# Nanobody variants against the bacterial protein Soj

The target was the sporulation initiation inhibitor protein Soj: MRKIIIANQKGGVGKSTTTLNLGAGLARQGKRVLLVDADPQGHISLSLRISTQDKPTLAELLTQETTIPEDVIQNTYIPGLDLIPSDLSLAVADLKLSTLAAKEFRLRNKLLKLTSSYDYMLVDCPPTFGNLTINAFTTGEEILLPLQLGYLSLEGVNNFLDSVSLVNREVNTVIQHKIDLLGVLVTFYDIRTKLAREIYSSVSQIFQNKLLQTKIPSNIKLNEAQSQGKAIFDYAPTSKGALAYAALTDEIIQQRNHP

The starting binder was a 122-residue nanobody: DVQLVESGGGLVQPGGSLRLSCAASGFTLQMYEAGWFRQAPGKEREFIGAITRTGGSTFYAVSVKGRFTISRDNSKNTLYLQMNSLRPEDTAVYYCAAGTLLSPEAEDYDYWGQGTLVTVSS

Predicted complex (target, then binder):
């Protein structure tokens, strides 16, 4: 199972949109995919119209010793795509994690109990550096970093990478684990502006082979799909958004898994 | 010198088939997303379909879906368009395009061929 964390410390960079539509793209290619909605805002869960009312969620998985992954996994309307949902109760669970034994490893240890077979796990990580993010970094093997280009975007990336290095050095070494950057995904890209092309060229020199070739353009159809509870491939299959996430899916599949 | 060159156009009867080729020279096609477009006289350029850099996914306009097939052979640096069940309304100049963004919009592609004429006439 390939475990990819979708993360950036900056909000509004297309993180949840990428998690949803990459997951749907992988499922469309016949992969078995588990999404984990690790953001208390529950954007993935809301976008797929998954009810959490009177049901256990990621909050219970992290905090209750007897809860197993199969108690919280729900099917989505997309064949081959399942979800561990969240809602606002995850914010309370995040606070409770600070008082629990093995607080950094709660998600990792629970996922060792998983009996269902998946090819991919995608974790939608919150934009803050805290217990949920640490749990994602002790669980996942690769980070996909959505990046909206701008004058100050690179400073935020350096801060994020410093946080990854900290978790690897101070936490992951204890369990002989490591999480590495899979790649940087440019989002909200407008290929038609000279400024966007110039900033992209500078970013490509910095990240080199870590900059994914796929770019996600701005596309209103992505927002419309979310309001309808659908992945982009079902809502507008020939839109720029659909084509871009299909290209991302192909690029991710072509990059081989590593144990 | 970067070039895309279409070939295989010509006159064909309705219901017939034609295969277009698009050969890239001066660059490695494998590094690019690719698409096919067409332009009938007096009309705007129309999206036909697109194929990802690896060939893992293909997309088609509704007007051609089920009749046209896009493929690529990266070892030959060549893109293909197989056109079946041709109709008179398919008469157009056909263009291949390559770019870094997979898109239904012609403006998003960086490199273009000169075009090849396909005429479907009884």

Numbering is sequential along each chain, not by an antibody scheme. All structures and binding effects described here were computed, not measured.

The starting nanobody met Soj through two of its binding loops. CDR2 lay against a helix bearing Soj Leu243, Ala246, Ala247, Asp250 and Gln254, and also reached Gln29 and Gln213. CDR3 contacted Soj around Lys240 and Leu243, and at Ile191 and Arg192. Each trial mutated the best design so far, called the reference, and was compared with it.

## Trial 1: Leu102 to Lys

Leu102 in CDR3 rested against Soj Leu243. The Lys variant, assessed against the target, showed a large loss in predicted affinity. It could not be placed reliably on Soj, probably because a charged side chain suited this hydrophobic spot poorly. Leu102 stayed.

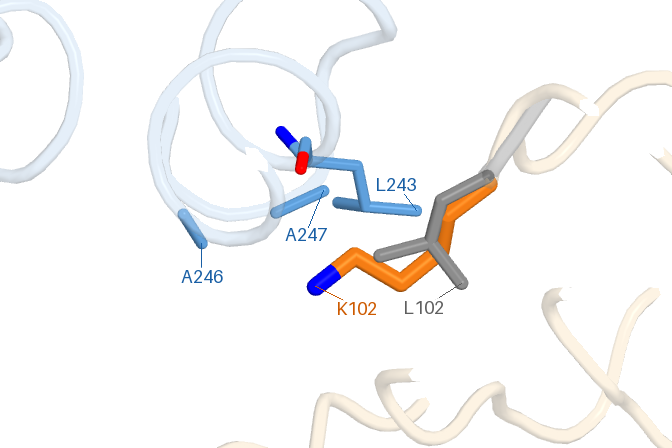
Leu102 (gray) to Lys (orange), with the variant overlaid on the reference pose and Soj Leu243, Ala246 and Ala247 in blue. These views use one predicted model apiece and draw its polar contacts as dashes; a bond that most other predictions lack is treated as absent in the text.

## Trial 2: Gly56 to Lys

Gly56 in CDR2 hydrogen-bonded through its backbone to Soj Asp250. Summed up briefly, the prediction for Lys was much worse. No dependable binding mode emerged. The loop, as it sat in this reference, may have been unable to accommodate a long side chain, and Gly was retained.

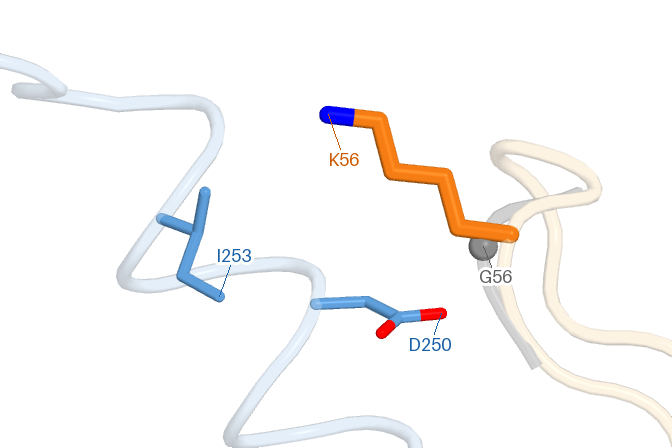
Gly56 to Lys, beside Soj Asp250 and Ile253.

## Trial 3: Asp108 to Ala

Asp108 in CDR3 touched Soj Ile191 and formed a salt bridge with Soj Lys240. Ala raised a flag for a large predicted affinity loss. The position of the binder became uncertain, plausibly because Ala offered neither a charge to pair with Lys240 nor enough bulk for a substitute contact. The mutation was dropped.

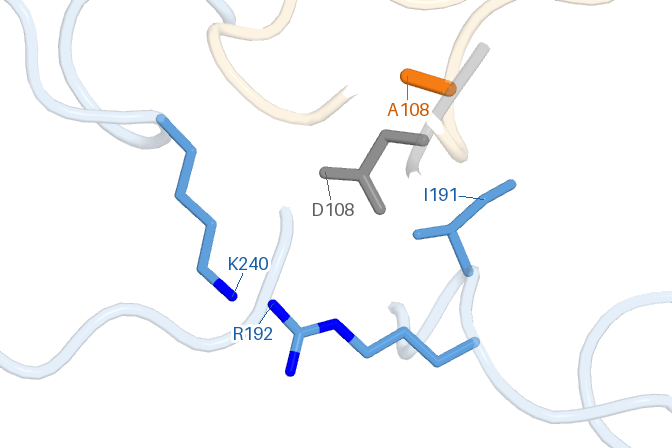
Asp108 to Ala, with Soj Ile191, Arg192 and Lys240.

## Trial 4: Phe59 to Asp and Ser103 to Glu

Phe59 in CDR2 lay against Soj Leu243 and Ala246, while Ser103 in CDR3 grazed Soj Lys240 and Leu243. Together, the mutations were predicted to make binding far weaker than in the reference, and neither was kept. The complex had no well-defined arrangement. Replacing an aromatic ring with a carboxylate on a nonpolar patch was a likely cause, although the two effects could not be separated.

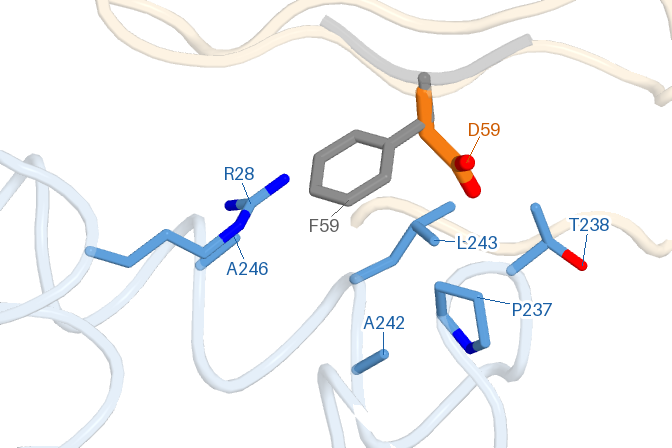
Phe59 to Asp, overlaid on the reference pose near Soj Pro237, Leu243 and Ala246.

## Trial 5: Thr100 to Gln

Thr100 in CDR3 made only glancing contact with Soj Ile191, Gln213 and Lys215. The Gln variant showed essentially no change in computed affinity. Gln still only brushed Gln213 and Lys215, so its longer amide side chain apparently found no firm partner. The reference was unchanged.

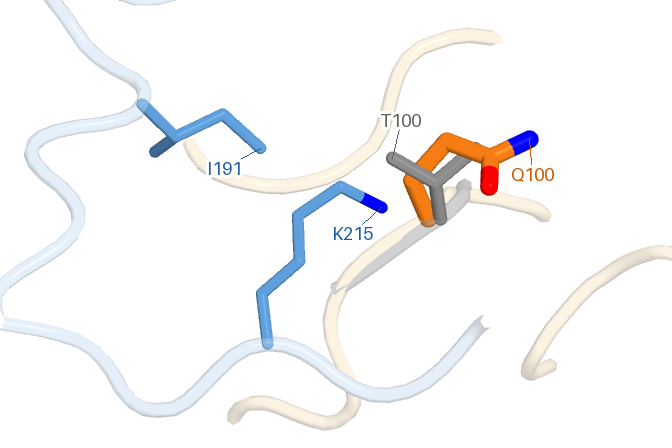
Thr100 to Gln, near Soj Ile191 and Lys215.

## Trial 6: Ala106 to Ser

Ala106 in CDR3 had no lasting contact with Soj. In a word, the prediction for Ser was worse. The variant lacked a reliable pose, and direct contacts did not explain why. An effect on loop shape was one possibility. Ala106 remained.

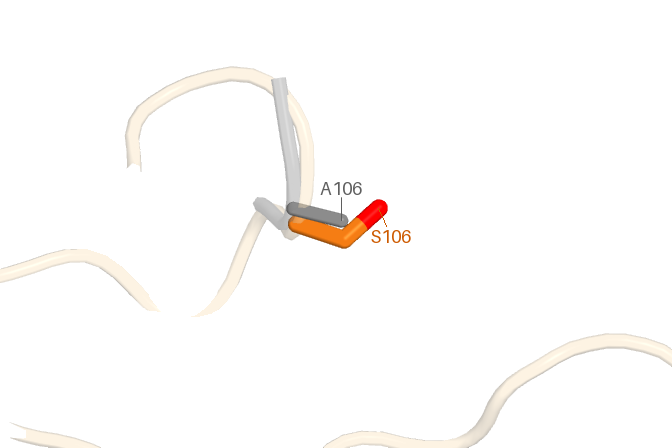
Ala106 to Ser, with no Soj residue close enough to be drawn.

## Trial 7: Ser57 to Phe and Thr100 to Ser

Ser57 in CDR2 hydrogen-bonded to Soj Gln29 and Asp250, and Thr100 lightly touched Soj Ile191, Gln213 and Lys215. The pair was flagged as a predicted affinity gain and became the new reference.

Phe57 packed against Soj Gln29, Ala246 and Thr249, whereas Ser100 kept the same faint contacts. Binder Thr54 gained packing and a backbone hydrogen bond with Soj Asp250, and Phe59 reached Soj Pro237. Meanwhile, binder Gly56 lost its bond to Asp250, Thr52 left Soj Ala247, and Leu101 left Soj Pro217. Burial of the new ring may have outweighed the lost polar bonds, but neither mutation was tested alone.

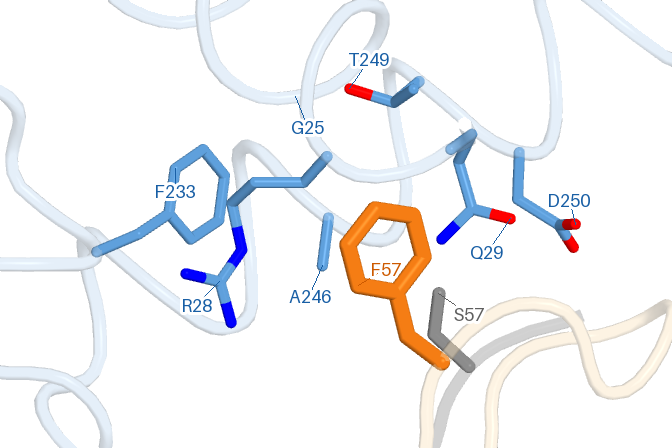
Ser57 to Phe, among Soj Gly25, Gln29, Ala246, Thr249 and Asp250.

## Trial 8: Arg53 to Glu

Arg53 in CDR2 packed against Soj Gln213, hydrogen-bonded to it, and formed a salt bridge with Soj Glu251. Glu was expected to render the nanobody a weaker binder than the reference, so Arg stayed.

Glu53 scarcely reached Gln213, and the pose shifted. Binder Thr52 and Thr54 lost hydrogen bonds to Soj Asp250, although Phe57, Ser100 and Leu101 picked up other contacts. Reversing the charge near the acidic Glu251 probably unsettled CDR2.

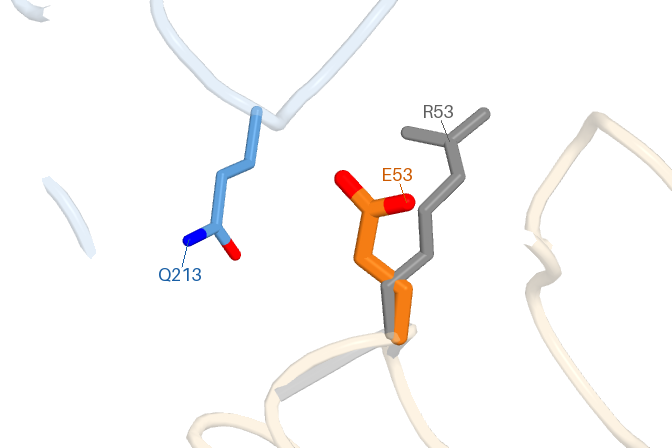
Arg53 to Glu near Soj Gln213, with the earlier binder overlaid on the new pose.

## Trial 9: Gln30 to Gly

Gln30 in CDR1 made no persistent contact with the target. The Gly variant showed a gain in predicted affinity and was carried forward as the reference. Gly30 had no steady partner either, so the contacts left the gain unexplained. Glycine permits unusual backbone angles, which might have helped the loop settle.

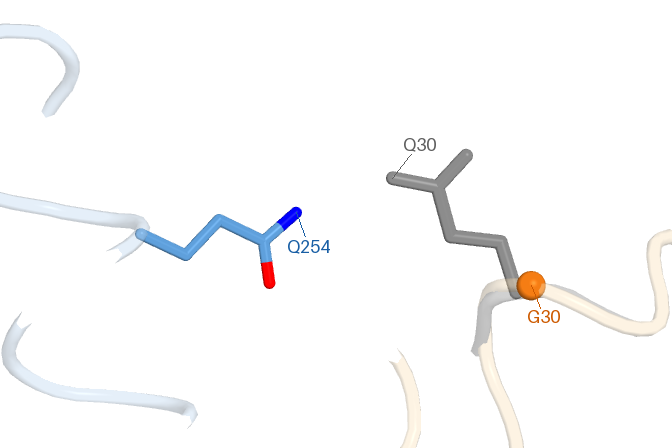
Gln30 to Gly, with Soj Gln254.

## Trial 10: Pro104 to Asp and Asp108 to Trp

Both CDR3 residues engaged Soj Lys240, Pro104 by packing and Asp108 by a salt bridge. In this reference Asp108 also paired with Soj Arg192. In short, predicted binding was far worse, and both mutations were discarded. No trustworthy pose remained. Losing the rigid proline, losing the salt bridges or adding a bulky indole could each have contributed.

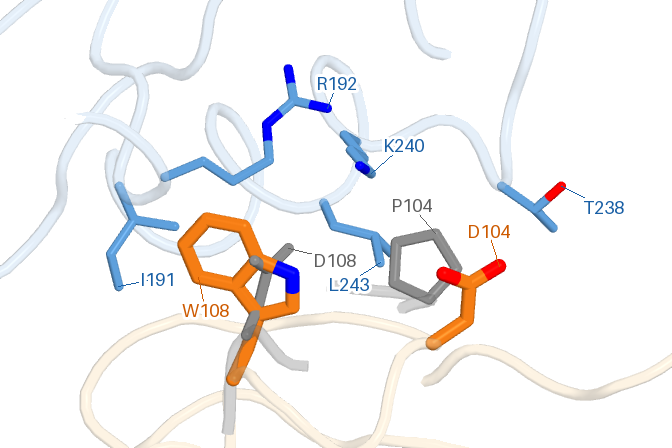
Pro104 to Asp and Asp108 to Trp, near Soj Ile191, Arg192 and Lys240.

## Trial 11: Gly55 to Pro

Gly55 in CDR2 just skimmed Soj Asp250. Pro drew a flag for a predicted affinity loss and was not adopted.

Pro55 leaned on Soj Gln254 in a shifted pose. Binder Phe47 and Phe59 gained packing, but Thr52 lost its hold on Soj Asp250. Arg53 lost its hydrogen bond to Soj Gln213 and came near the like charge of Soj Lys215. The restricted backbone of proline probably reshaped the turn at the expense of its neighbors.

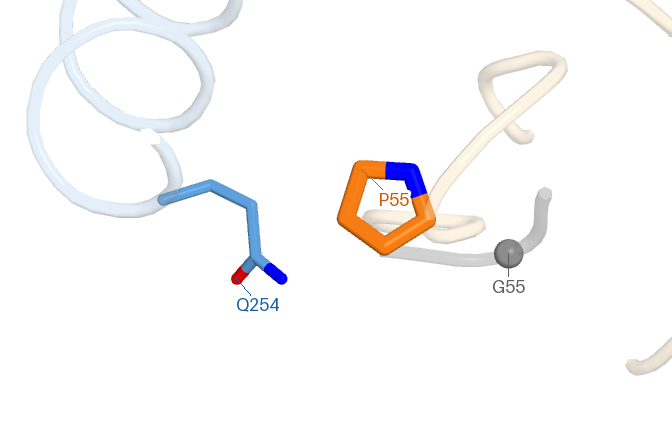
Gly55 to Pro beside Soj Gln254, with the earlier binder overlaid on the new pose.

## Trial 12: Glu33 to Asn

Glu33 in CDR1 had marginal contact with Soj Thr214 and Ala247. Asn was predicted to make binding far stronger, and this variant became the reference.

Asn33 itself only grazed Ala247, but Soj Gln213 gained a hydrogen bond from the backbone of binder Met31 and packing from Ser100. A carboxylate is costly to withdraw from water without a countercharge, so the shorter, neutral amide may have relieved that penalty and let nearby residues approach.

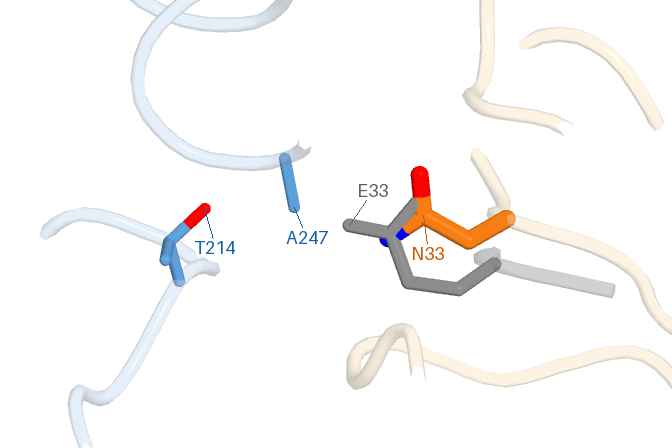
Glu33 to Asn, near Soj Thr214 and Ala247.

## Trial 13: Glu105 to Lys

Glu105 in CDR3 lay along Soj Lys240 and formed a salt bridge with it. The Lys variant showed a large loss in computed affinity. It could not be positioned with confidence, most likely because attraction to Lys240 had turned into repulsion. Glu105 was kept.

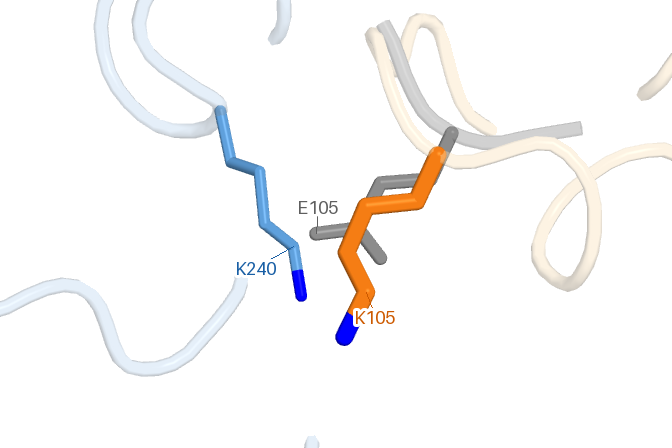
Glu105 to Lys, next to Soj Lys240.

## Trial 14: Asp108 to Tyr

Binder Asp108 was still paired with Soj Lys240. In a word, the modelled binding with Tyr was worse, and Asp stayed. Tyr108 rested on Soj Ile191 and binder Phe59 reached Soj Ala242, but the salt bridge disappeared, as did a hydrogen bond from binder Arg53 to Soj Gln254. Aromatic packing apparently did not make up for the missing charge.

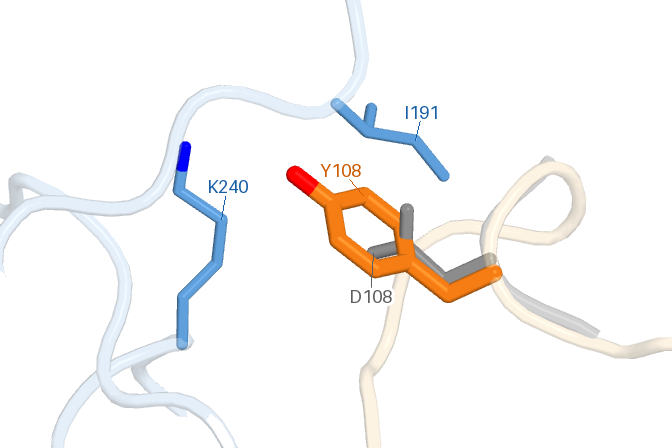
Asp108 to Tyr, with Soj Ile191 and Lys240.

## Trial 15: Gly56 to Arg

In this reference, the backbone of binder Gly56 hydrogen-bonded to Soj Gln29. Arg was expected to leave binding about equally strong, and the reference stood.

Arg56 preserved that bond, packed against Soj Asp250 and Ile253, and engaged Asp250 through a salt bridge and a hydrogen bond to its backbone. Binder Arg53 lost its bond to Soj Gln254. That loss and the cost of ordering a flexible side chain may have offset the additions. The contrast with Lys in trial 2 could have reflected either the richer hydrogen bonding of arginine or the changed surroundings in CDR2.

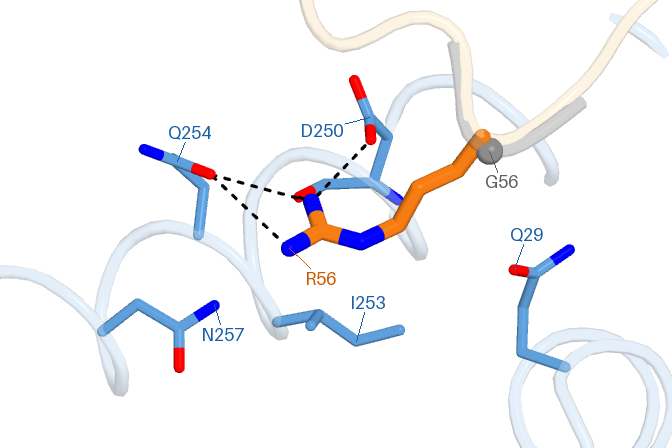
Gly56 to Arg, among Soj Gln29, Asp250, Ile253 and Gln254.

## The best design

The best design came from trial 12 and carried Gln30 to Gly, Glu33 to Asn, Ser57 to Phe and Thr100 to Ser. Its predicted binding was far better than that of the start, and its interface was modelled with confidence.

Its sequence was: DVQLVESGGGLVQPGGSLRLSCAASGFTLGMYNAGWFRQAPGKEREFIGAITRTGGFTFYAVSVKGRFTISRDNSKNTLYLQMNSLRPEDTAVYYCAAGSLLSPEAEDYDYWGQGTLVTVSS

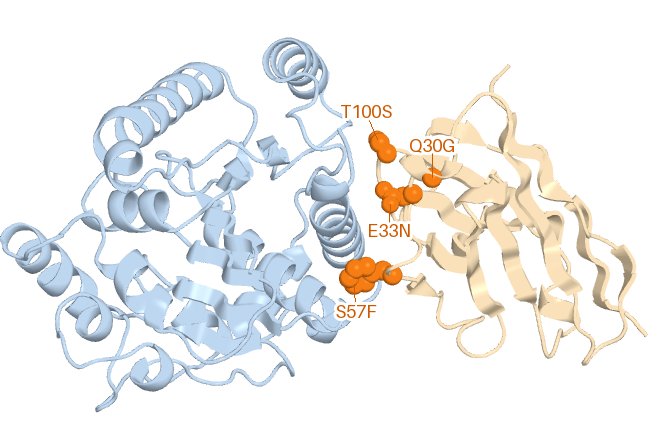
The final complex, with Soj in pale blue, the nanobody in pale orange and the side chains that differ from the start as orange spheres.

## What Soj wants from a binder

In CDR3, the predictions favored acidic side chains at 105 and 108 facing Soj Lys240, with Pro104 packed alongside. They also favored nonpolar cover for the Soj helix from Leu243 to Thr249, supplied by binder Leu102, Phe59 and Phe57. The evidence for the proline and both rings came only from paired mutations.

In CDR2, the favored arrangement held Thr52 and Thr54 against Soj Asp250, with a positive Arg53 near Soj Gln213 and Glu251 and a flexible Gly55. In CDR1, the predictions preferred Gly at 30 and neutral Asn over Glu at 33, although neither made substantial contact.

The changes to avoid, by these predictions, were charge on the hydrophobic patch, charge reversal at binder positions 53 or 105, loss of the acid at 108, Pro at 55 and Ser at 106. Long basic side chains at 56 were at best neutral for predicted affinity, even when they added contacts.